The binding site on the alkyl hydroperoxide reductase/thiol-specific antioxidant/Mal allergen protein of Mucilaginibacter paludis posed a mixed chemical problem. Much of it was loop, where aromatic and aliphatic side chains lay among hydroxyls, charges and exposed backbone. A binder had to cover the greasy patches without stranding the polar groups between them.

Target sequence: MRRIALLNMRQLVLLLFSAATSMLGYAQQVKIITSNQLNSRFKKGEDTTYVVNFWATWCSPCIKELPSFEKLKKHNFIKPVRVILVSTDLRKKDLSYISAFVKKYHLTDDLYLLDEEPADYLSAISSKWTGSLPATLIIKPRKNNRAFYNRPLSYEELVSIIDAD

Starting 74-residue minibinder: QKKLKLRQVLAFFKYEDQNGKEHKDEIGIVVPVDEDGNVDKDELLEVARNAWKEQMGLDPDYDLKLEVLSFEVH

Backbone model:
């Protein structure tokens, strides 16, 4: 204690700053995205499977299936799988209402708000989509496969679709 | 001709399954609204019916007996 007291003040400030930075790194952030930006994520020839789920805070069927998508993030797939959760909620002055949902339901990682009206994003996602929720887009760029599911999907269905060729 | 806006709607409905049993459920859909923000209830019903048939894997030509009970505009 006595022989290290002079360093404790500076080391304590640096440790508190580092801890605060680490705690901010645990906060899950919802980012703004357009449909064009979303589509540009799926690089041709990639061996990653993208699982894109469209949901909204007001959509109780969507919320009921969210645990299945979080469970996918813990599944040990042979090939890389990226789960992306995209809210279609109307943008408000800030994102606190969506961030509160993200916190409540323990949503992680790739979290976005689609900052477009339905007239702008529907056909950019799928020509068949009339806007009903829940909806899931599954993309296998290596296989040139883009599949759209305009219905709830179970965890078991999701694993089966991802593992299929 | 006036430009229609599209709005997201949560529709609460009842329907009769293929065995004649009544169920209640809800679906998120996109419907046009007029300049005053009003939803055409006949169009809401048709959009909800078609969306529910798709989600349940029913034939598009199946005569689904469905009634919208209430809705929320989002």
């Amino acid at each position: 204690m006595r022989r290290i007291a002079l360093l404790n003040m500076r080391q304590l400030v640096l440790l508190l700053f580092s801890a605060a930075t680490s705690m901010l790194g645990y906060a899950q952030q919802v980012k703004i995205i357009t449909s064009n930006q979303l589509n540009s994520r799926f690089k041709k020839g990639e061996d990653t499977t993208y699982v894109v789920n469209f949901w909204a805070t007001w959509c109780s069927p969507c919320i009921k299936e969210l645990p299945s998508f979080e469970k996918l993030k813990k599944h040990n797939f042979i090939k890389p799988v990226r789960v992306i959760l995209v809210s279609t909620d109307l943008r408000k002055k800030d994102l606190s209402y969506i961030s509160a949902f993200v916190k409540k339901y323990h949503l992680t990682d790739d979290l976005y708000l689609l900052d477009e009206e339905p007239a702008d994003y529907l056909s950019a996602i799928s020509s068949k989509w009339t806007g009903s929720l829940p909806a899931t887009l599954i993309i296998k760029p290596r296989k040139n496969n883009r599949a759209f599911y305009n219905r709830p999907l179970s965890y078991e269905e999701l694993v089966s679709i991802i593992d299929a060729d | 001709q006036k430009k229609l806006k599209l709005r997201q709607v949560l529709a609460f409905f009842k329907y009769e399954d293929q065995n004649g049993k009544e169920h209640k459920d809800e679906i998120g859909i996109v419907v046009p609204v007029d300049e005053d923000g009003n939803v055409d209830k006949d169009e809401l019903l048709e959009v909800a019916r078609n969306a529910w048939k798709e989600q349940m894997g029913l034939d598009p030509d199946y005569d689904l007996k469905l009634e919208v009970l209430s809705f929320e505009v989002h």

Every structure and effect reported here was computed rather than measured. Each candidate was made from, and compared with, the best design so far, called the template.

At the outset, the binder's first strand set Leu6 against the target's Pro118 and Ala119, Gln8 against Trp58 and Thr88, and Leu10 against Trp58. Its second strand hydrogen-bonded to the target's Ser60 through Glu26 and to Leu133 through the Gly28 backbone. From the binder's helix, Gln55 also reached the Leu133 backbone.

## Candidate 1: L6Y, E26A, G28T

This variant was predicted to be far less able to bind the target. It had no reliable pose, so new contacts could not be read. Alanine could not make the binder's Glu26 hydrogen bond, and the larger residues at 6 and 28 may have crowded the interface, but their effects were inseparable.

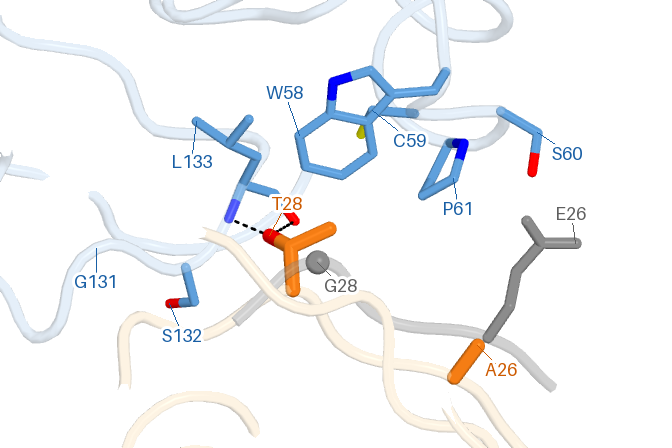
G28T and E26A near target Trp58, Ser60 and Leu133, with old side chains gray, new ones orange and target residues blue. Only one of the repeated predictions is pictured each time, with dashes for its possible hydrogen bonds; the text counts only contacts that most of the models share.

## Candidate 2: E54T

Against the target, the E54T form was predicted to outperform the template, and it became the new one. Both glutamate and threonine at this helix position only grazed the target's Asn150, so the contacts did not explain the gain.

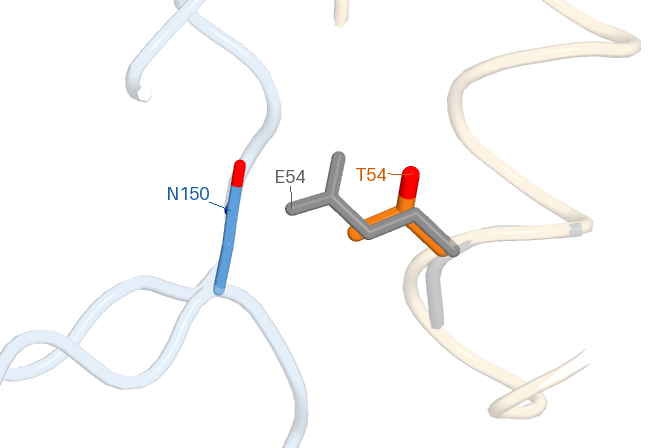
E54T beside target Asn150.

## Candidate 3: Q8L

In this model, Q8L appeared to leave the binder far worse at binding. Leucine still lay against the target's Trp58 and Thr88, but lost glutamine's hydrogen bonds to the Thr88 side chain and backbone. Hydrophobic contact apparently could not replace a polar partner there.

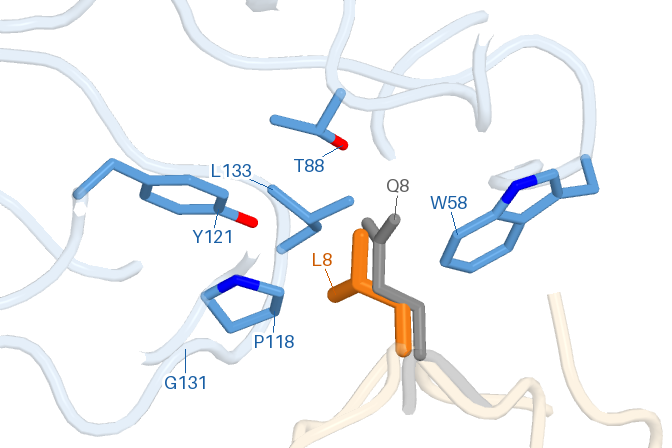
Q8L with target Trp58, Thr88 and Tyr121.

## Candidate 4: Q8S, I27D, Q55D

Carrying these substitutions, the binder was expected to attach far less firmly. No dependable pose emerged. Two hydrogen-bonding binder glutamines had been shortened, and a charge replaced Ile27, which had skimmed the target's Ser132 and Leu133. Any of these might have contributed.

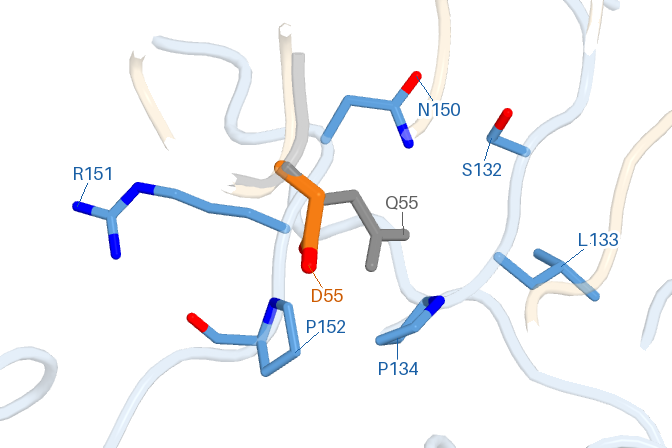
Q55D near target Leu133, Asn150 and Arg151.

## Candidate 5: E26Q

The E26Q variant was predicted to be less able to bind. Glutamine lost the hydrogen bond to the target's Ser60 and only brushed Ser60 and Pro61, although the binder's Gln55 gained contact with target Pro152. A carboxylate accepts hydrogen bonds more strongly than an amide, which may have mattered.

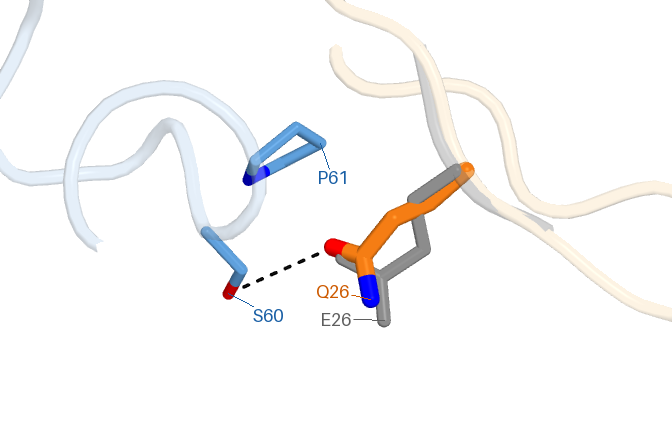
E26Q beside target Ser60 and Pro61.

## Candidate 6: Q8R, L10F, A51M

This form was computed to perform far worse than the template. Its placement was uncertain. All three side chains had grown, two beside the target's Trp58 and one near Ser132, so crowding was plausible, though untraceable to any one substitution.

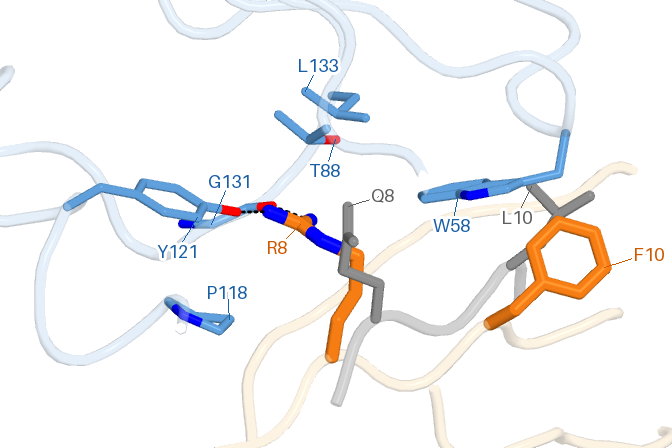
Q8R and L10F near target Trp58 and Thr88.

## Candidate 7: K5H

In this model, K5H left binding about the same, and the template was kept. Lysine on the binder's first strand had formed a salt bridge with the target's Glu117, whereas histidine made no lasting contact. The ion pair seemed to contribute little.

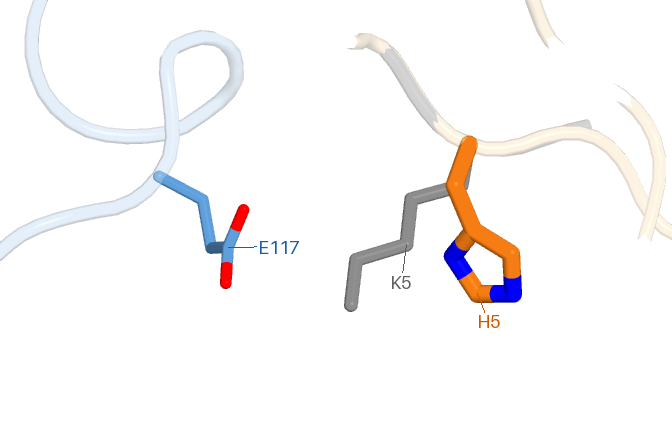
K5H near target Glu117.

## Candidate 8: E26M

With E26M, the binder was expected to attach less firmly. Methionine rested on the target's Pro61 but gave up the hydrogen bond to Ser60. Nonpolar contact was evidently a poor exchange for the carboxylate.

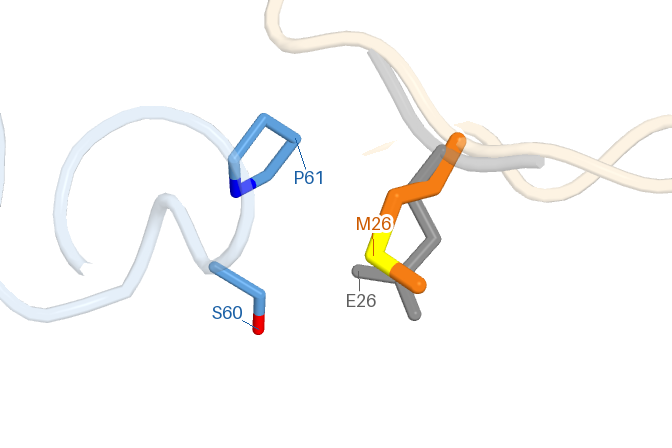
E26M beside target Ser60 and Pro61.

## Candidate 9: Q8E

The Q8E variant was predicted to bind less well. Glutamate kept the packing on the target's Trp58 and Thr88 and the hydrogen bond to the threonine side chain, but lost the one to its backbone. That suggested a role for glutamine's amide, which can donate hydrogen bonds as a carboxylate cannot.

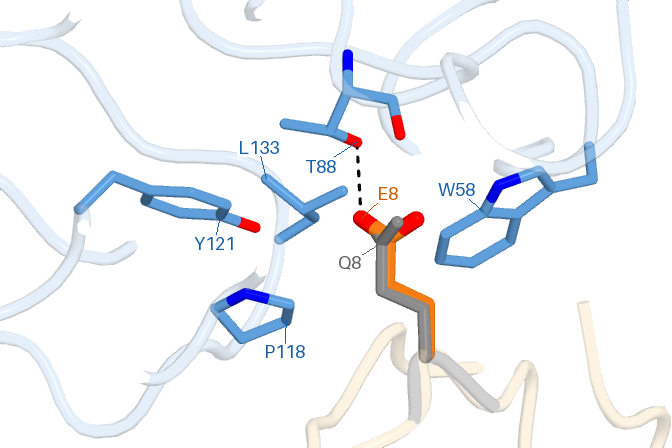
Q8E with target Trp58, Thr88 and Tyr121.

## Candidate 10: K5L

Against the target, the K5L form was computed to perform on a par with the template, which stayed. Leucine, like histidine, gave up the salt bridge to the target's Glu117 and found no stable replacement. Exposed ion pairs often gain little over hydration, which could explain both results.

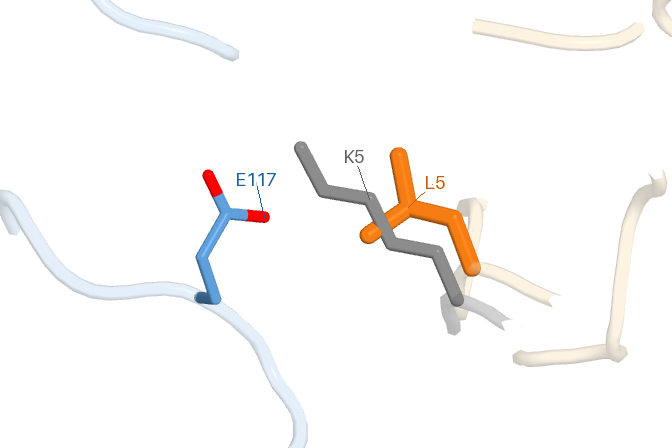
K5L near target Glu117.

## Candidate 11: Q8N

In this model, Q8N appeared to weaken binding. Asparagine kept contact with the target's Trp58 and a hydrogen bond to the Thr88 backbone, but lost the packing and side-chain bond to Thr88. In this template, an amide one carbon shorter seemed unable to reach both partners.

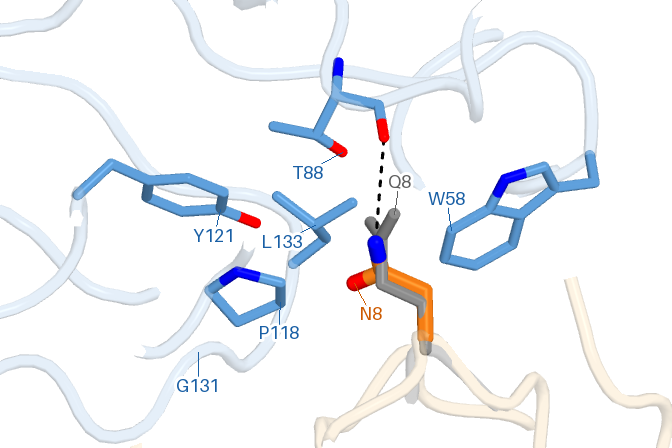
Q8N with target Trp58, Thr88 and Tyr121.

## Candidate 12: H74K

Carrying H74K, the binder was expected to attach more firmly, and this became the template. The terminal lysine lay against the target's Trp58, as histidine had. Elsewhere, binder Lys5, Thr54 and Gln55 gained packing on target Glu117, Asn150 and Pro152, respectively. Lysine's long chain and positive charge can suit an indole ring, though the gain may have come from closer seating overall.

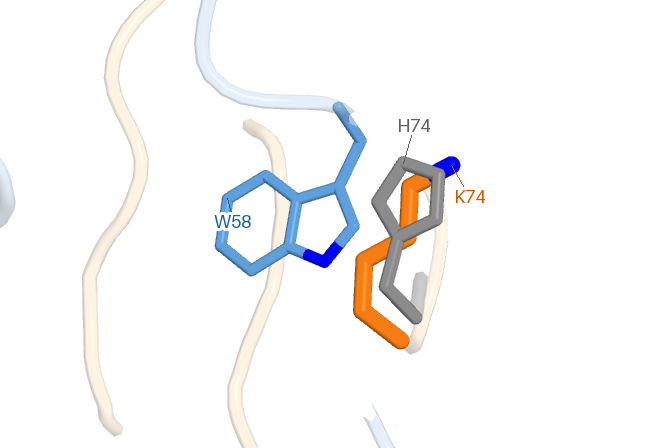
H74K beside target Trp58.

## Candidate 13: E26Q

On the updated template, E26Q was predicted to leave the binder less able to bind. Glutamine again lost the bond to the target's Ser60, only grazing it and Trp58. Binder Leu6 gained contact with target Pro118, but Lys5 and Thr54 came away from target Glu117 and Asn150. The carboxylate may have helped seat the wider interface.

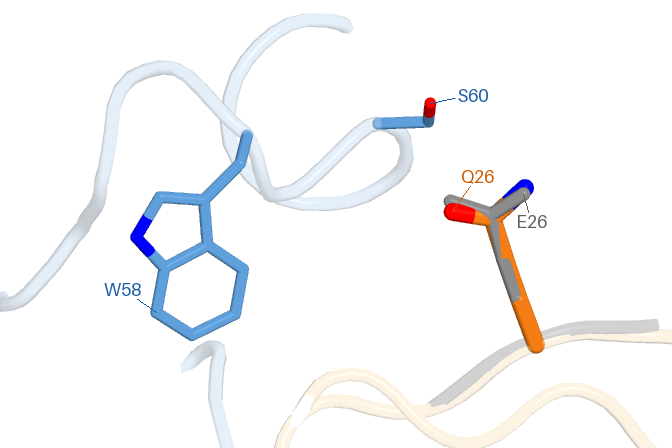
E26Q near target Trp58 and Ser60.

## Candidate 14: G28A, T54E, F71H

This form was computed to perform better than the template and replaced it. The binder's Ala28 kept the backbone hydrogen bond to the target's Leu133 and added packing on Trp58 and Leu133. The restored Glu54 touched target Asn150 as threonine had, and position 71, on the binder's third strand, remained without steady contact. A methyl filling a small gap was the likeliest explanation, although no variant isolated it.

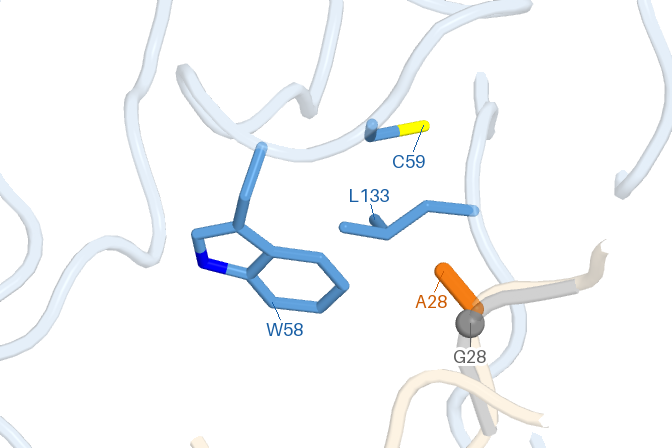
G28A with target Trp58, Cys59 and Leu133.

## Candidate 15: L10F, I29P, Q55M

In this model, these substitutions left the binder far worse at binding. No trustworthy pose was found. Proline could have distorted the binder's second strand, and methionine could not replace the hydrogen bonds Gln55 by then made to the target's Pro134 and Asn150 backbone. Phenylalanine also added bulk near target Trp58, so the cause remained unresolved.

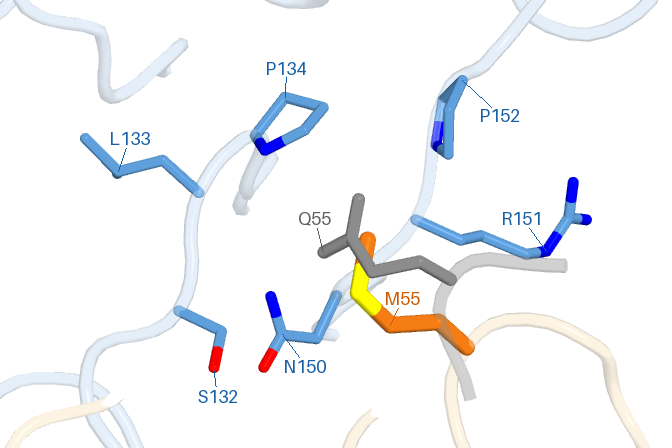
Q55M near target Pro134, Asn150 and Pro152.

## Candidate 16: Q8N

With Q8N on this template, the binder was expected to attach about as firmly, and glutamine was retained. Asparagine stayed against the target's Trp58 and lost its hold on Thr88, but hydrogen-bonded to Tyr121. That alternative partner, absent in candidate 11, may have compensated.

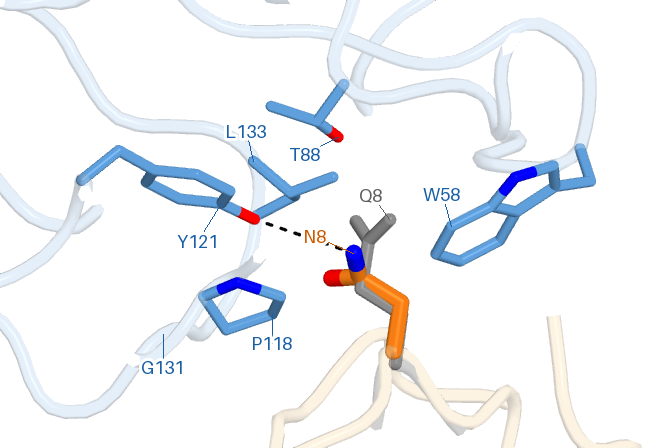
Q8N among target Trp58, Thr88 and Tyr121.

## Candidate 17: A28V, E54K, K74D

This variant was predicted to be less able to bind. Binder Val28 added contact with the target's Cys59, Lys54 stayed on Asn150, and Asp74 added packing and a hydrogen bond to the Leu90 backbone. Binder Gln8 gained a bond to target Trp58 but lost the Thr88 backbone, Ile29 met Ser132, and Lys5 left Glu117. Valine's bulk or the two charge reversals may have shifted the fit, despite the added contacts.

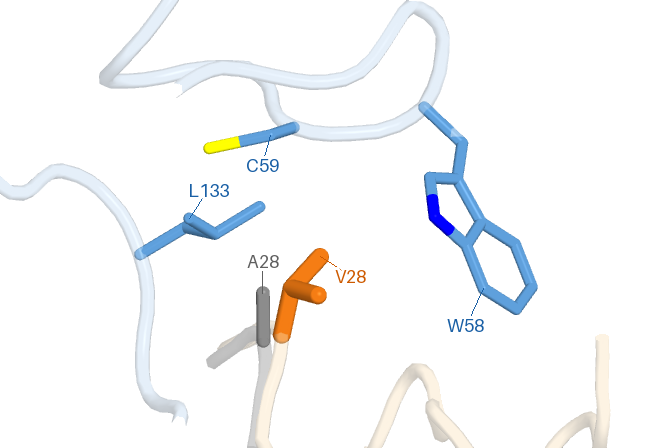
A28V with target Trp58, Cys59 and Leu133.

## Candidate 18: V9T, L10F, Q55E

Against the target, this form was computed to perform far worse than the template. Binder Thr9 lost valine's faint contact with the target's Trp58, while Phe10 covered Trp58 and Pro61. Binder Glu55 lay against target Arg151 and Pro152 without glutamine's backbone hydrogen bonds, and Glu54 left Asn150. Losing the amide donor was a plausible cause, but phenylalanine was also suspect, having appeared in two other much weaker predictions.

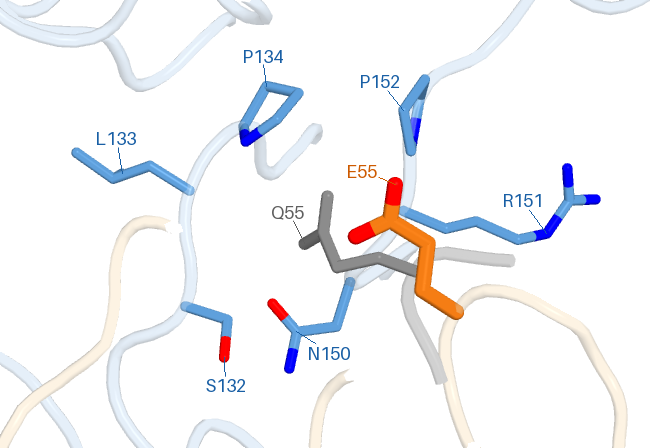
Q55E near target Pro134, Asn150, Arg151 and Pro152.

## Candidate 19: E26Q, W52Q, E54I

In this model, these substitutions appeared to weaken binding. Binder Gln26 kept the bond to the target's Ser60 this time, Ile54 only skimmed Asn150 and Arg151, and Gln55 lost both backbone bonds. Neither residue at binder position 52 held the target, but removing tryptophan may have unsettled the helix. The individual effects could not be separated.

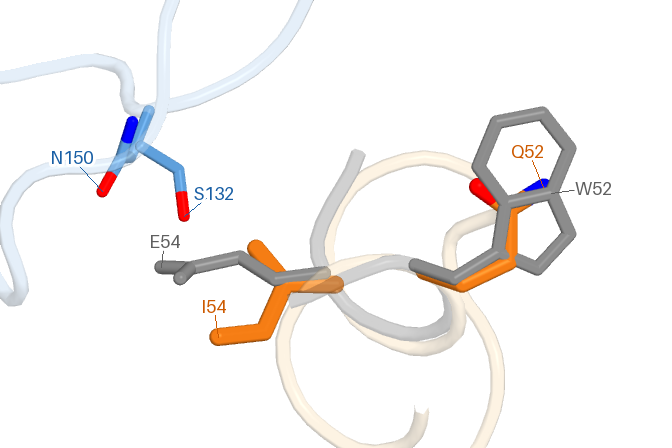
E54I and W52Q near target Ser132 and Asn150.

## What the predictions favored

Candidate 14 was the best design, with a confidently modelled interface and predicted binding far better than the start's. It carried G28A, F71H and H74K, position 54 having returned to glutamate.

Final sequence: QKKLKLRQVLAFFKYEDQNGKEHKDEIAIVVPVDEDGNVDKDELLEVARNAWKEQMGLDPDYDLKLEVLSHEVK

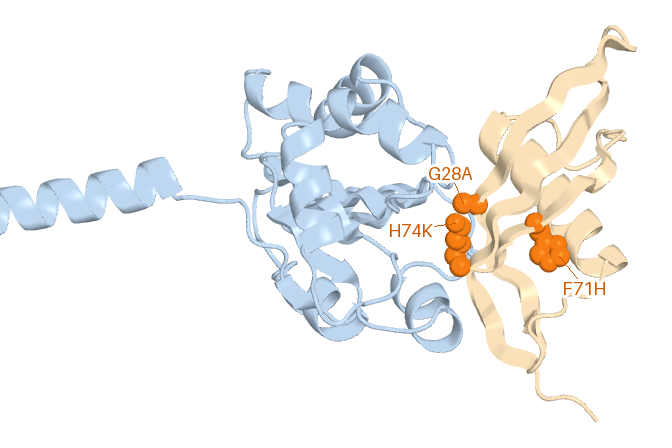
The final complex, with the target pale blue, the binder pale orange and side chains that differ from the start as orange spheres.

The predictions favored a binder that surrounded the target's Trp58 with Gln8, Leu10, a small Ala28 and Lys74, while Leu6 and Val30 covered the patch around target Pro118. Three polar positions appeared to anchor this packing. Binder position 8 suited an amide, most dependably glutamine reaching target Thr88. Position 26 suited a carboxylate facing target Ser60. Position 55 fared best as glutamine bonded to the target's loop backbone, although it was never changed alone. Binder position 5 tolerated losing its charge, and position 54 showed no clear requirement.

The predictions argued against leucine or glutamate at binder position 8 and neutral replacements at 26. Less certainly, since the evidence came from combined substitutions, they disfavored phenylalanine at 10, branched residues at 28 and loss of the amide at 55.